Student: The target is a prolyl-tRNA synthetase associated domain-containing protein from the Terrabacteria group: MNKQEIFDFVDKQEIWHEVTEHEAAFTMEEALNMEMPYPDREAKNLFVRDDKKQNYYLITVCGPKRVQLKEFKKAQGTRRLSFASAEDLKEMLDVLPGSVSPLGLLNNEECNVKLFLDEEFVQGSGIIGIHPNENTATIWMKTEDLLTMIRRHGNEAQVVEL

The starting nanobody, numbered sequentially along its chain, is: EVQLLESGGGEVQPGGSLRLSCAASGFTFSVYFMSWYRQAPGKQREWVSIINGGGYTRYAESVKGRFTISRDNAKNTLYLQMSSLRAEDTAVYYCARVDRAGQYIPRDWFLYWGQGTLVTVKP

Predicted starting complex, target first:
């Protein structure tokens, strides 16, 4: 699913959502300088794999947070992790670097990528801002609706402290 | 084996133009961010421009409006069209592949470097 297909899919879910169209942001600073309706709900996404290339994880975290993969490994009991390749992103999620999103899991036909989602997104307003698989827009929705869509697709999703 | 081979460098007069090329092999070119960096004698390597797989671009302020980054995914080739060249543009220019898929923060990205091509703008 590309940007427009994601919009159409989300519209068919009949859930609350808002869309903000914007220029592509290549850095966190660029993203944070944009005027957004829910600036504290923007997500950053890391696509990682273990050293055996057998387990793949998408880590969705509050934008200003920094995830240390060594600490994540210890907390979640994984093998040693590194960033997945751009080839992995295209093959498994059909997204390019810079456009990584939990909505890319809707393209994961094998449903073998596990989502780890920062618990902060289920706290407060319960809103999350994520890309429609392209970095020229942000979709704002309830975090629980996102989790429902991902789990219904077939992927495991776990809310964690990050 | 990943290879990045720059070409098109040379000597040019101030105000002139050059087009740099970077032939890429050993990886799926079309899905990677590609970048140009340059290093003037005695200076640190500096970022010039970046382009993603879909053609979205960014430029360093010092080259904005004068340089154009582009790519041909069918030919696995990255380009830098340079115009209105100045003496301060004299440098070795490097093609770089961005190896990490961090969404926003470039310091989490690793760069795989080419060998570089020298551009000399005569005084």
């Amino acid at each position: 699913m590309n940007k427009q297909e994601i919009f159409d899919f989300v519209d068919k879910q009949e859930i609350w959502h808002e869309v903000t169209e914007h220029e592509a942001a290549f850095t966190m600073e660029e993203a944070l300088n944009m005027e957004m309706p829910y600036p504290d709900r923007e997500a950053k996404n890391l696509f990682v794999r273990d050293d055996k290339k057998q387990n793949y994880y998408l880590i969705t975290v509050c934008g200003p947070k920094r995830v240390q993969l060594k600490e994540f490994k210890k907390a979640q009991g994984t093998r040693r992790l590194s960033f997945a390749s751009a080839e992995d992103l295209k093959e498994m999620l059909d997204v390019l670097p810079g456009s990584v999103s939990p909505l890319g899991l809707l393209n994961n036909e094998e449903c073998n990528v596990k989502l780890f989602l920062d618990e902060e997104f289920v706290q407060g307003s319960g809103i999350i801002g994520i890309h429609p698989n392209e970095n020229t827009a942000t979709i704002w929705m309830k975090t629980e609706d996102l989790l429902t869509m991902i789990r219904r697709h077939g992927n495991e999703a776990q809310v964690v402290e990050l | 084996e990943v290879q990045l081979l720059e070409s098109g460098g040379g000597e040019v007069q101030p105000g002139g133009s050059l087009r740099l090329s970077c032939a890429a092999s050993g990886f799926t070119f079309s899905v990677y961010f590609m970048s140009w960096y340059r290093q003037a004698p005695g200076k640190q390597r500096e970022w010039v421009s970046i382009i993603n797989g879909g053609g979205y671009t960014r430029y360093a302020e010092s080259v904005k409006g004068r340089f154009t980054i582009s790519r041909d995914n069918a030919k696995n080739t990255l380009y830098l069209q340079m115009s209105s060249l100045r003496a301060e543009d004299t440098a070795v220019y490097y093609c770089a592949r961005v190896d990490r898929a961090g969404q926003y923060i470039p310091r989490d990205w690793f760069l795989y470097w080419g060998q570089g091509t020298l551009v000399t703008v005569k005084p």

How does it sit?

Tutor: Every structure and effect on binding here is a computed prediction, not a laboratory measurement. In the binder's CDR1 loop, T28, V31 and Y32 meet the target helix around E87. Binder F33, I50, Y56, R58 and Y104 surround the target's loop residue F26. From CDR3, Q103 hydrogen-bonds to target N45 and H131.

Student: Does R100E/Q103S weaken or strengthen the binder's grip?

Tutor: It strengthens the predicted grip, and this candidate becomes the working design. Serine gives up glutamine's bonds to the side chains of target N45 and H131 but pairs backbone to backbone with N45, perhaps because a shorter residue lets CDR3 approach that strand. Binder position 100 still rests on target F83. Neither edit can take sole credit.

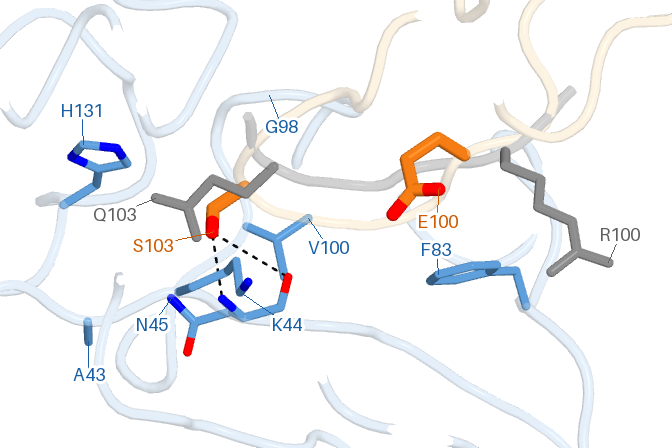
R100E/Q103S near target N45, F83 and H131, with old side chains gray, new ones orange and target residues blue. The close-ups each come from a single predicted structure, whose polar contacts are dashed; the description keeps to bonds found in a majority of the models.

Student: Is Y32L/A101L enhancing, neutral or detrimental for affinity?

Tutor: Strongly detrimental, as modelled. Binder Y32 hydrogen-bonds to target E87, while A101 pairs with target F47's backbone and nestles against F83, A84 and L89. The candidate has no reliable pose. Leucine cannot make tyrosine's hydrogen bond, and may overfill alanine's space.

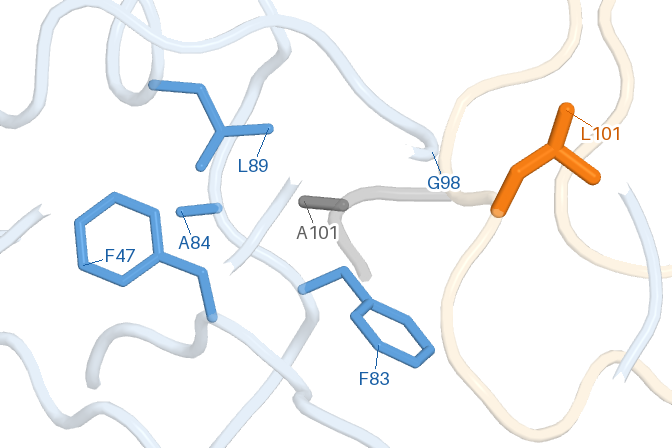
A101L laid onto the earlier pose, near target F47, F83 and L89.

Student: Is V31H/G54W harmful or helpful?

Tutor: Very harmful, the prediction suggests. Binder V31 lies against target A86, K90 and L96, and G54 grazes that same leucine. No convincing placement emerges after the edits, possibly because the rings crowd this patch.

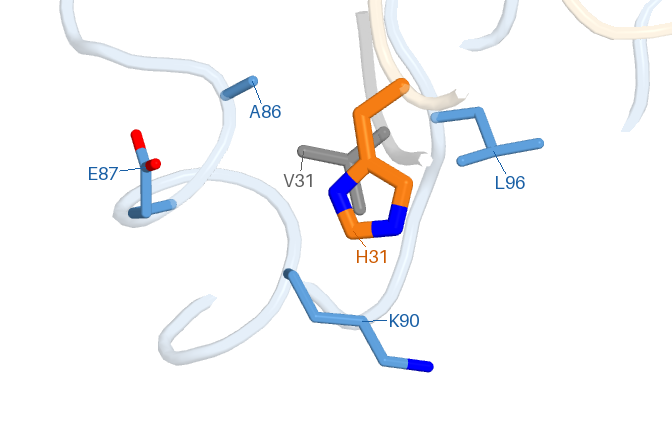
V31H beside target A86, K90 and L96.

Student: What is the net effect of F33Y/G102Y?

Tutor: A large net loss in predicted binding. Binder F33 contacts target F26, P97 and G98, and binder G102 shares a backbone hydrogen bond with G98. Such a close approach may require glycine, but the candidate's pose is too uncertain to tell.

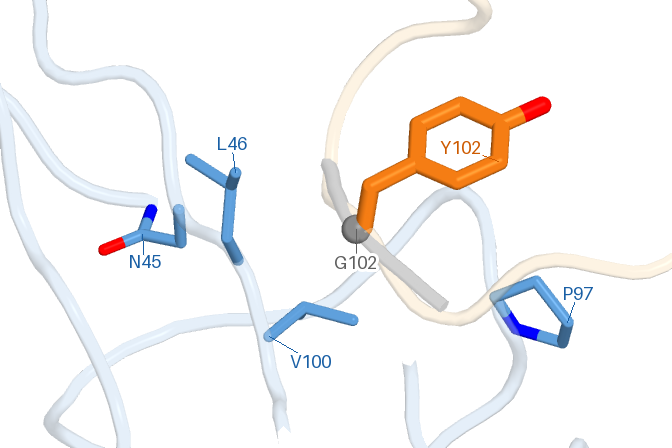
G102Y near target N45, L46 and P97.

Student: Does Y104R/I105R compromise binding relative to the working design?

Tutor: Yes, severely, by prediction. Binder Y104 spreads across target A25 to M28, A31 and K44, while I105 bonds to the backbone of target F26. The candidate finds no dependable fit. Two flexible, charged side chains probably replace those nonpolar surfaces poorly.

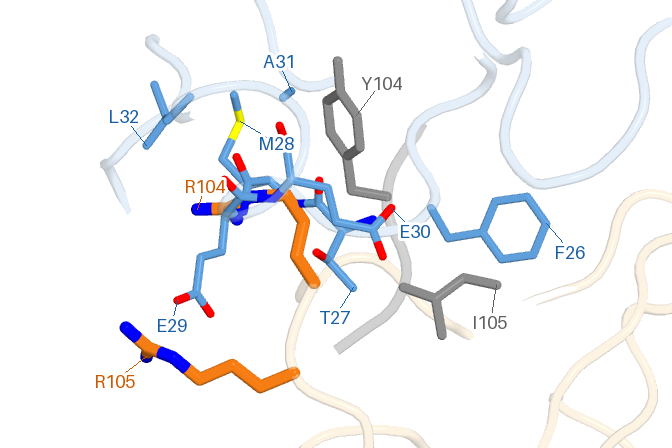
Y104R/I105R laid onto the earlier pose, near target F26, M28 and A31.

Student: What would you expect F33M/G54A to do to binding?

Tutor: Probably strengthen it greatly, so both edits join the working design. Binder M33 keeps target F26 and P97 but releases G98, and A54, like glycine, only brushes target L96. Flexible methionine may fit better, or alanine may steady CDR2, but the contacts don't explain so large a gain.

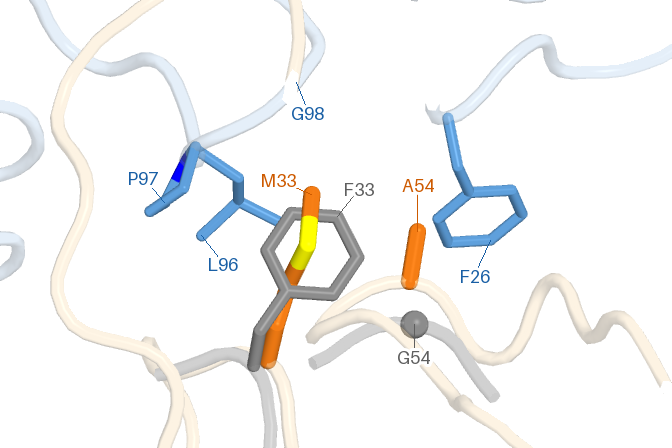
F33M/G54A beside target F26, L96 and P97.

Student: Does G53N/S103Y weaken or strengthen the grip?

Tutor: It sharply weakens the predicted grip. Binder G53 skims target L96, and S103 holds the backbone of target N45. Both replacements are larger and may obstruct the approach, though there is no trustworthy pose to inspect.

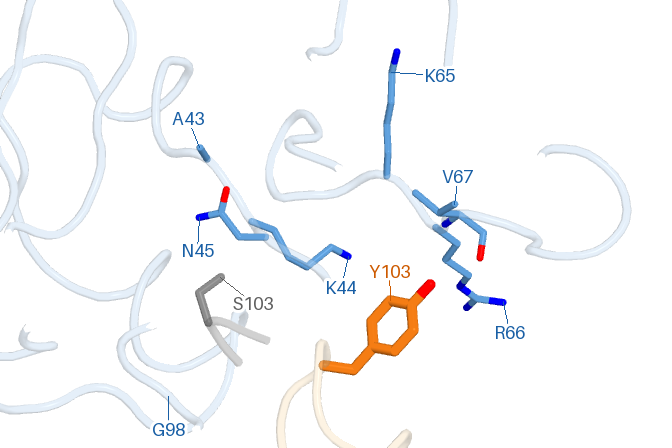
S103Y laid onto the earlier pose, near target K44, N45 and R66.

Student: How would you classify Y32N/E100D?

Tutor: Detrimental to computed affinity. Binder N32 retains the hydrogen bond to target E87 but loses tyrosine's packing against A86 and E87. Binder D100 still touches target P97, without the bond that E100 now makes to target G98's backbone. Both side chains may simply be too short.

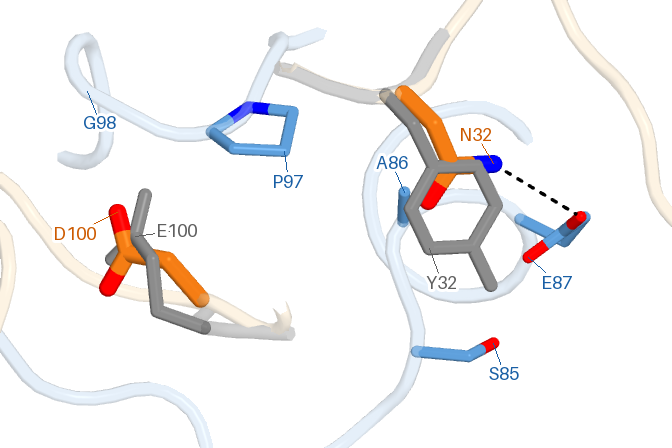
Y32N/E100D near target A86, E87, P97 and G98.

Student: Does Y32K/R58I harm or help?

Tutor: It harms predicted binding badly, leaving no credible pose. Binder R58 forms salt bridges with target E23 and E30 and bonds to A24's backbone, none of which an isoleucine side chain can do. Lysine might complement target E87, but it lacks the ring that binder Y32 lays on that helix.

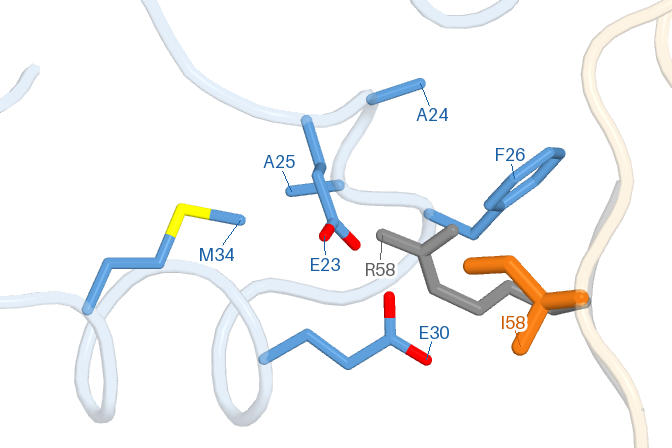
R58I laid onto the earlier pose, near target E23, F26 and E30.

Student: What is the net effect of S103Q/P106G?

Tutor: A large predicted loss. The binder adopts a different pose, where Q103 has no stable partner in place of target N45. Binder P106 has no consistent contact, and G106 only grazes target N45, L46 and F83. Since glutamine fits in the starting design, losing proline's stiffness may contribute.

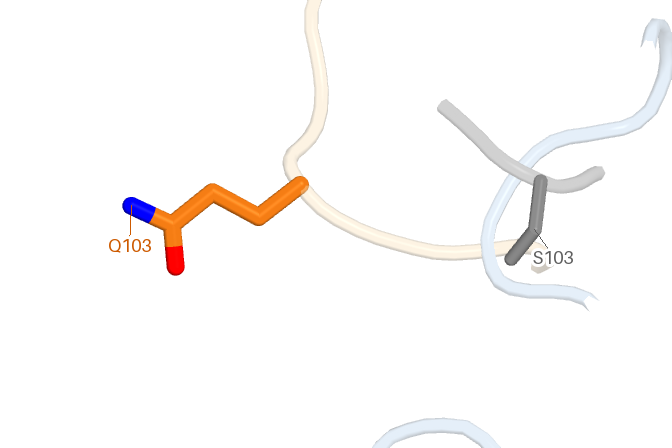
S103Q with the old binder laid onto the new pose and no target residue close enough to draw.

Student: Does I50M/S103Y compromise binding?

Tutor: Yes, heavily, as computed. Binder M50 keeps isoleucine's contact with target F26, but Y103 leaves target N45 for F26, T27 and M28. Binder A101 also loses its backbone bond to target F47, and T28 a bond to target E87. The bulky ring seems to unseat CDR3.

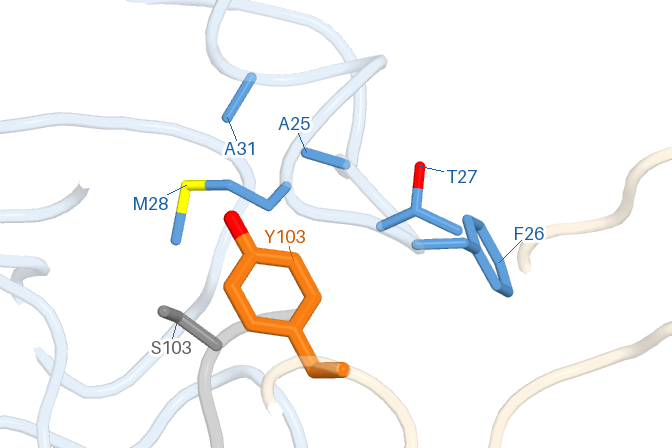
S103Y near target F26, T27 and M28, with the old binder laid onto the new pose.

Student: What would you expect from E100Q/S103Q?

Tutor: Probably weaker binding. Binder Q100 trades target P97 and G98 for F83. Binder Q103 keeps the backbone pairing with target N45 and adds bonds to A43, H131 and N45's side chain. These richer contacts don't explain the decline, although burying polar groups can cost more than their bonds repay.

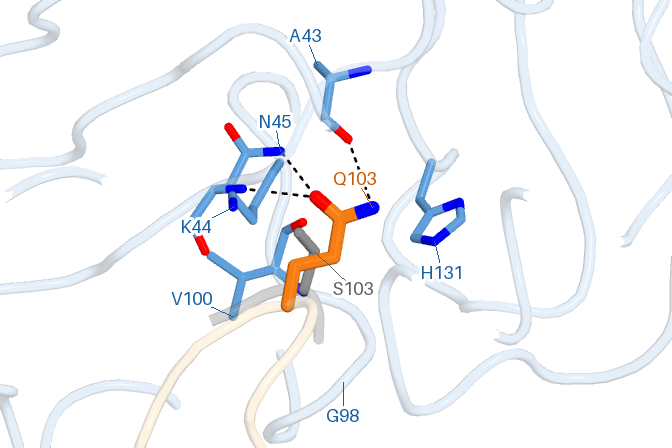
S103Q beside target A43, N45 and H131.

Student: Does S103R/I105T loosen or tighten the grip?

Tutor: It greatly loosens the modelled grip. Binder positions 101, 103 and 105 lose their backbone bonds to target F47, N45 and F26, respectively. R103 merely brushes target F83, and T105 has no lasting contact. Arginine may be too long for serine's site, though threonine could share the blame.

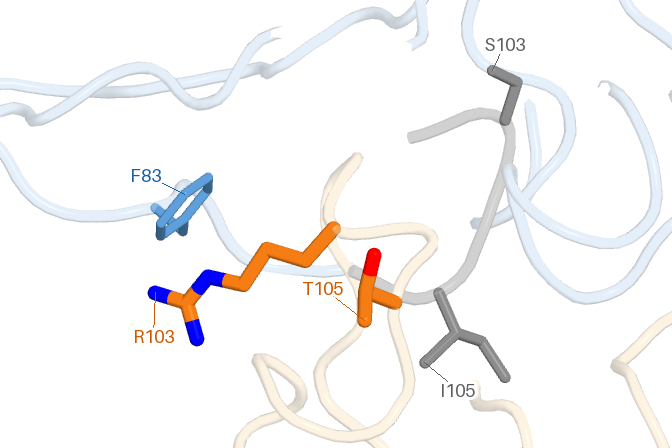
S103R/I105T near target F83, with the old binder laid onto the new pose.

Student: Is Y56V/E100V enhancing, neutral or detrimental?

Tutor: Enhancing for predicted affinity, and the working design takes both edits. Binder V56 meets target F26, whereas tyrosine contacts A24, E134 and T136. Binder V100 stays on target P97 without glutamate's bond to G98. Binder S103 gains bonds to target N45's side chain and the backbone of the target's own V100. Compact nonpolar residues plausibly suit the phenylalanine and proline rings.

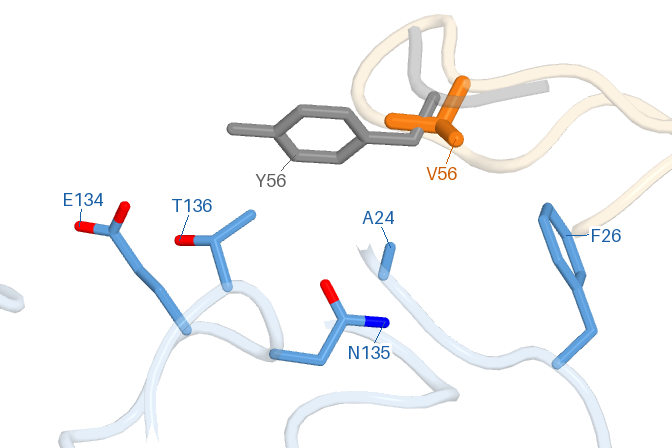
Y56V near target A24, F26, E134 and T136.

Student: Is V31W/S103V harmful or helpful?

Tutor: Very harmful to predicted binding, with no settled pose. Tryptophan may be too large for binder V31's place against target A86, K90 and L96. At binder position 103, valine adds a branch and removes the hydroxyl available for bonding to target N45.

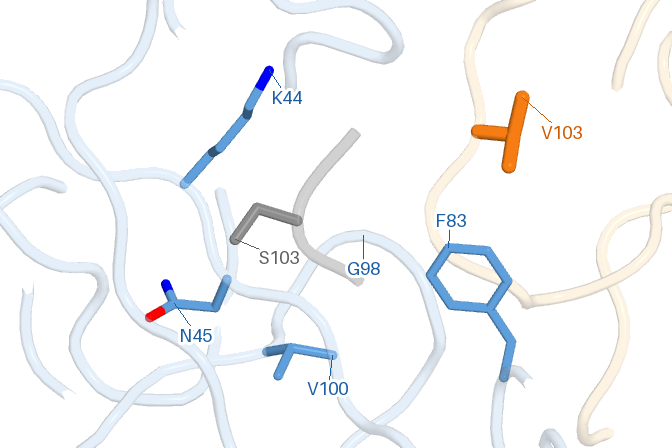
S103V laid onto the earlier pose, near target K44, N45 and V100.

Student: What is the net effect of N52D/V100E?

Tutor: A net loss in predicted binding. Binder D52 contacts target F26 just as asparagine does, while position 100 shifts from target P97 to F83. Placing charges beside nonpolar rings may be costly, but the two effects can't be separated.

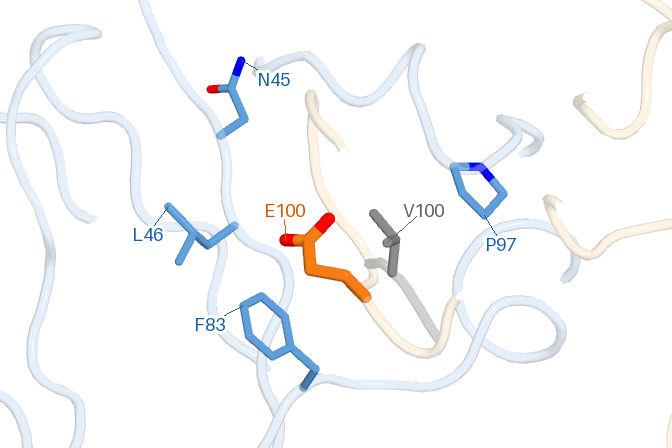
V100E near target F83 and P97.

Student: Which design ranks best overall?

Tutor: The one carrying F33M/G54A/Y56V/R100V/Q103S, with a confidently modelled interface and far better predicted binding than the start: EVQLLESGGGEVQPGGSLRLSCAASGFTFSVYMMSWYRQAPGKQREWVSIINGAGVTRYAESVKGRFTISRDNAKNTLYLQMSSLRAEDTAVYYCARVDVAGSYIPRDWFLYWGQGTLVTVKP

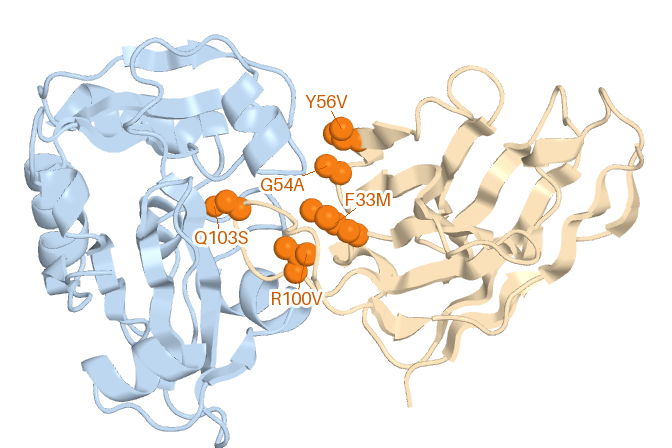
The final complex, with the target pale blue, the binder pale orange and side chains that differ from the start as orange spheres.

Student: What does this target want from a binder?

Tutor: The predictions favor a CDR3 that bonds through its backbone: binder A101, G102, S103 and I105 pair with target F47, G98, N45 and F26. That suggests small residues at 101 to 103, ending in serine, then an aromatic Y104, with I105 and P106 preserved.

They also favor nonpolar binder M33, I50 and V56 around target F26, alongside uncharged N52, and binder V100 against target P97. Binder R58 supplies a positive charge for target E23 and E30, while T28, compact V31 and aromatic Y32 hold the target helix around E87.

Candidates fare worse with bulk at binder positions 31 or 101 to 103, or without Y32, R58 or Y104. Because the edits come in pairs, each preference for a single position remains an inference.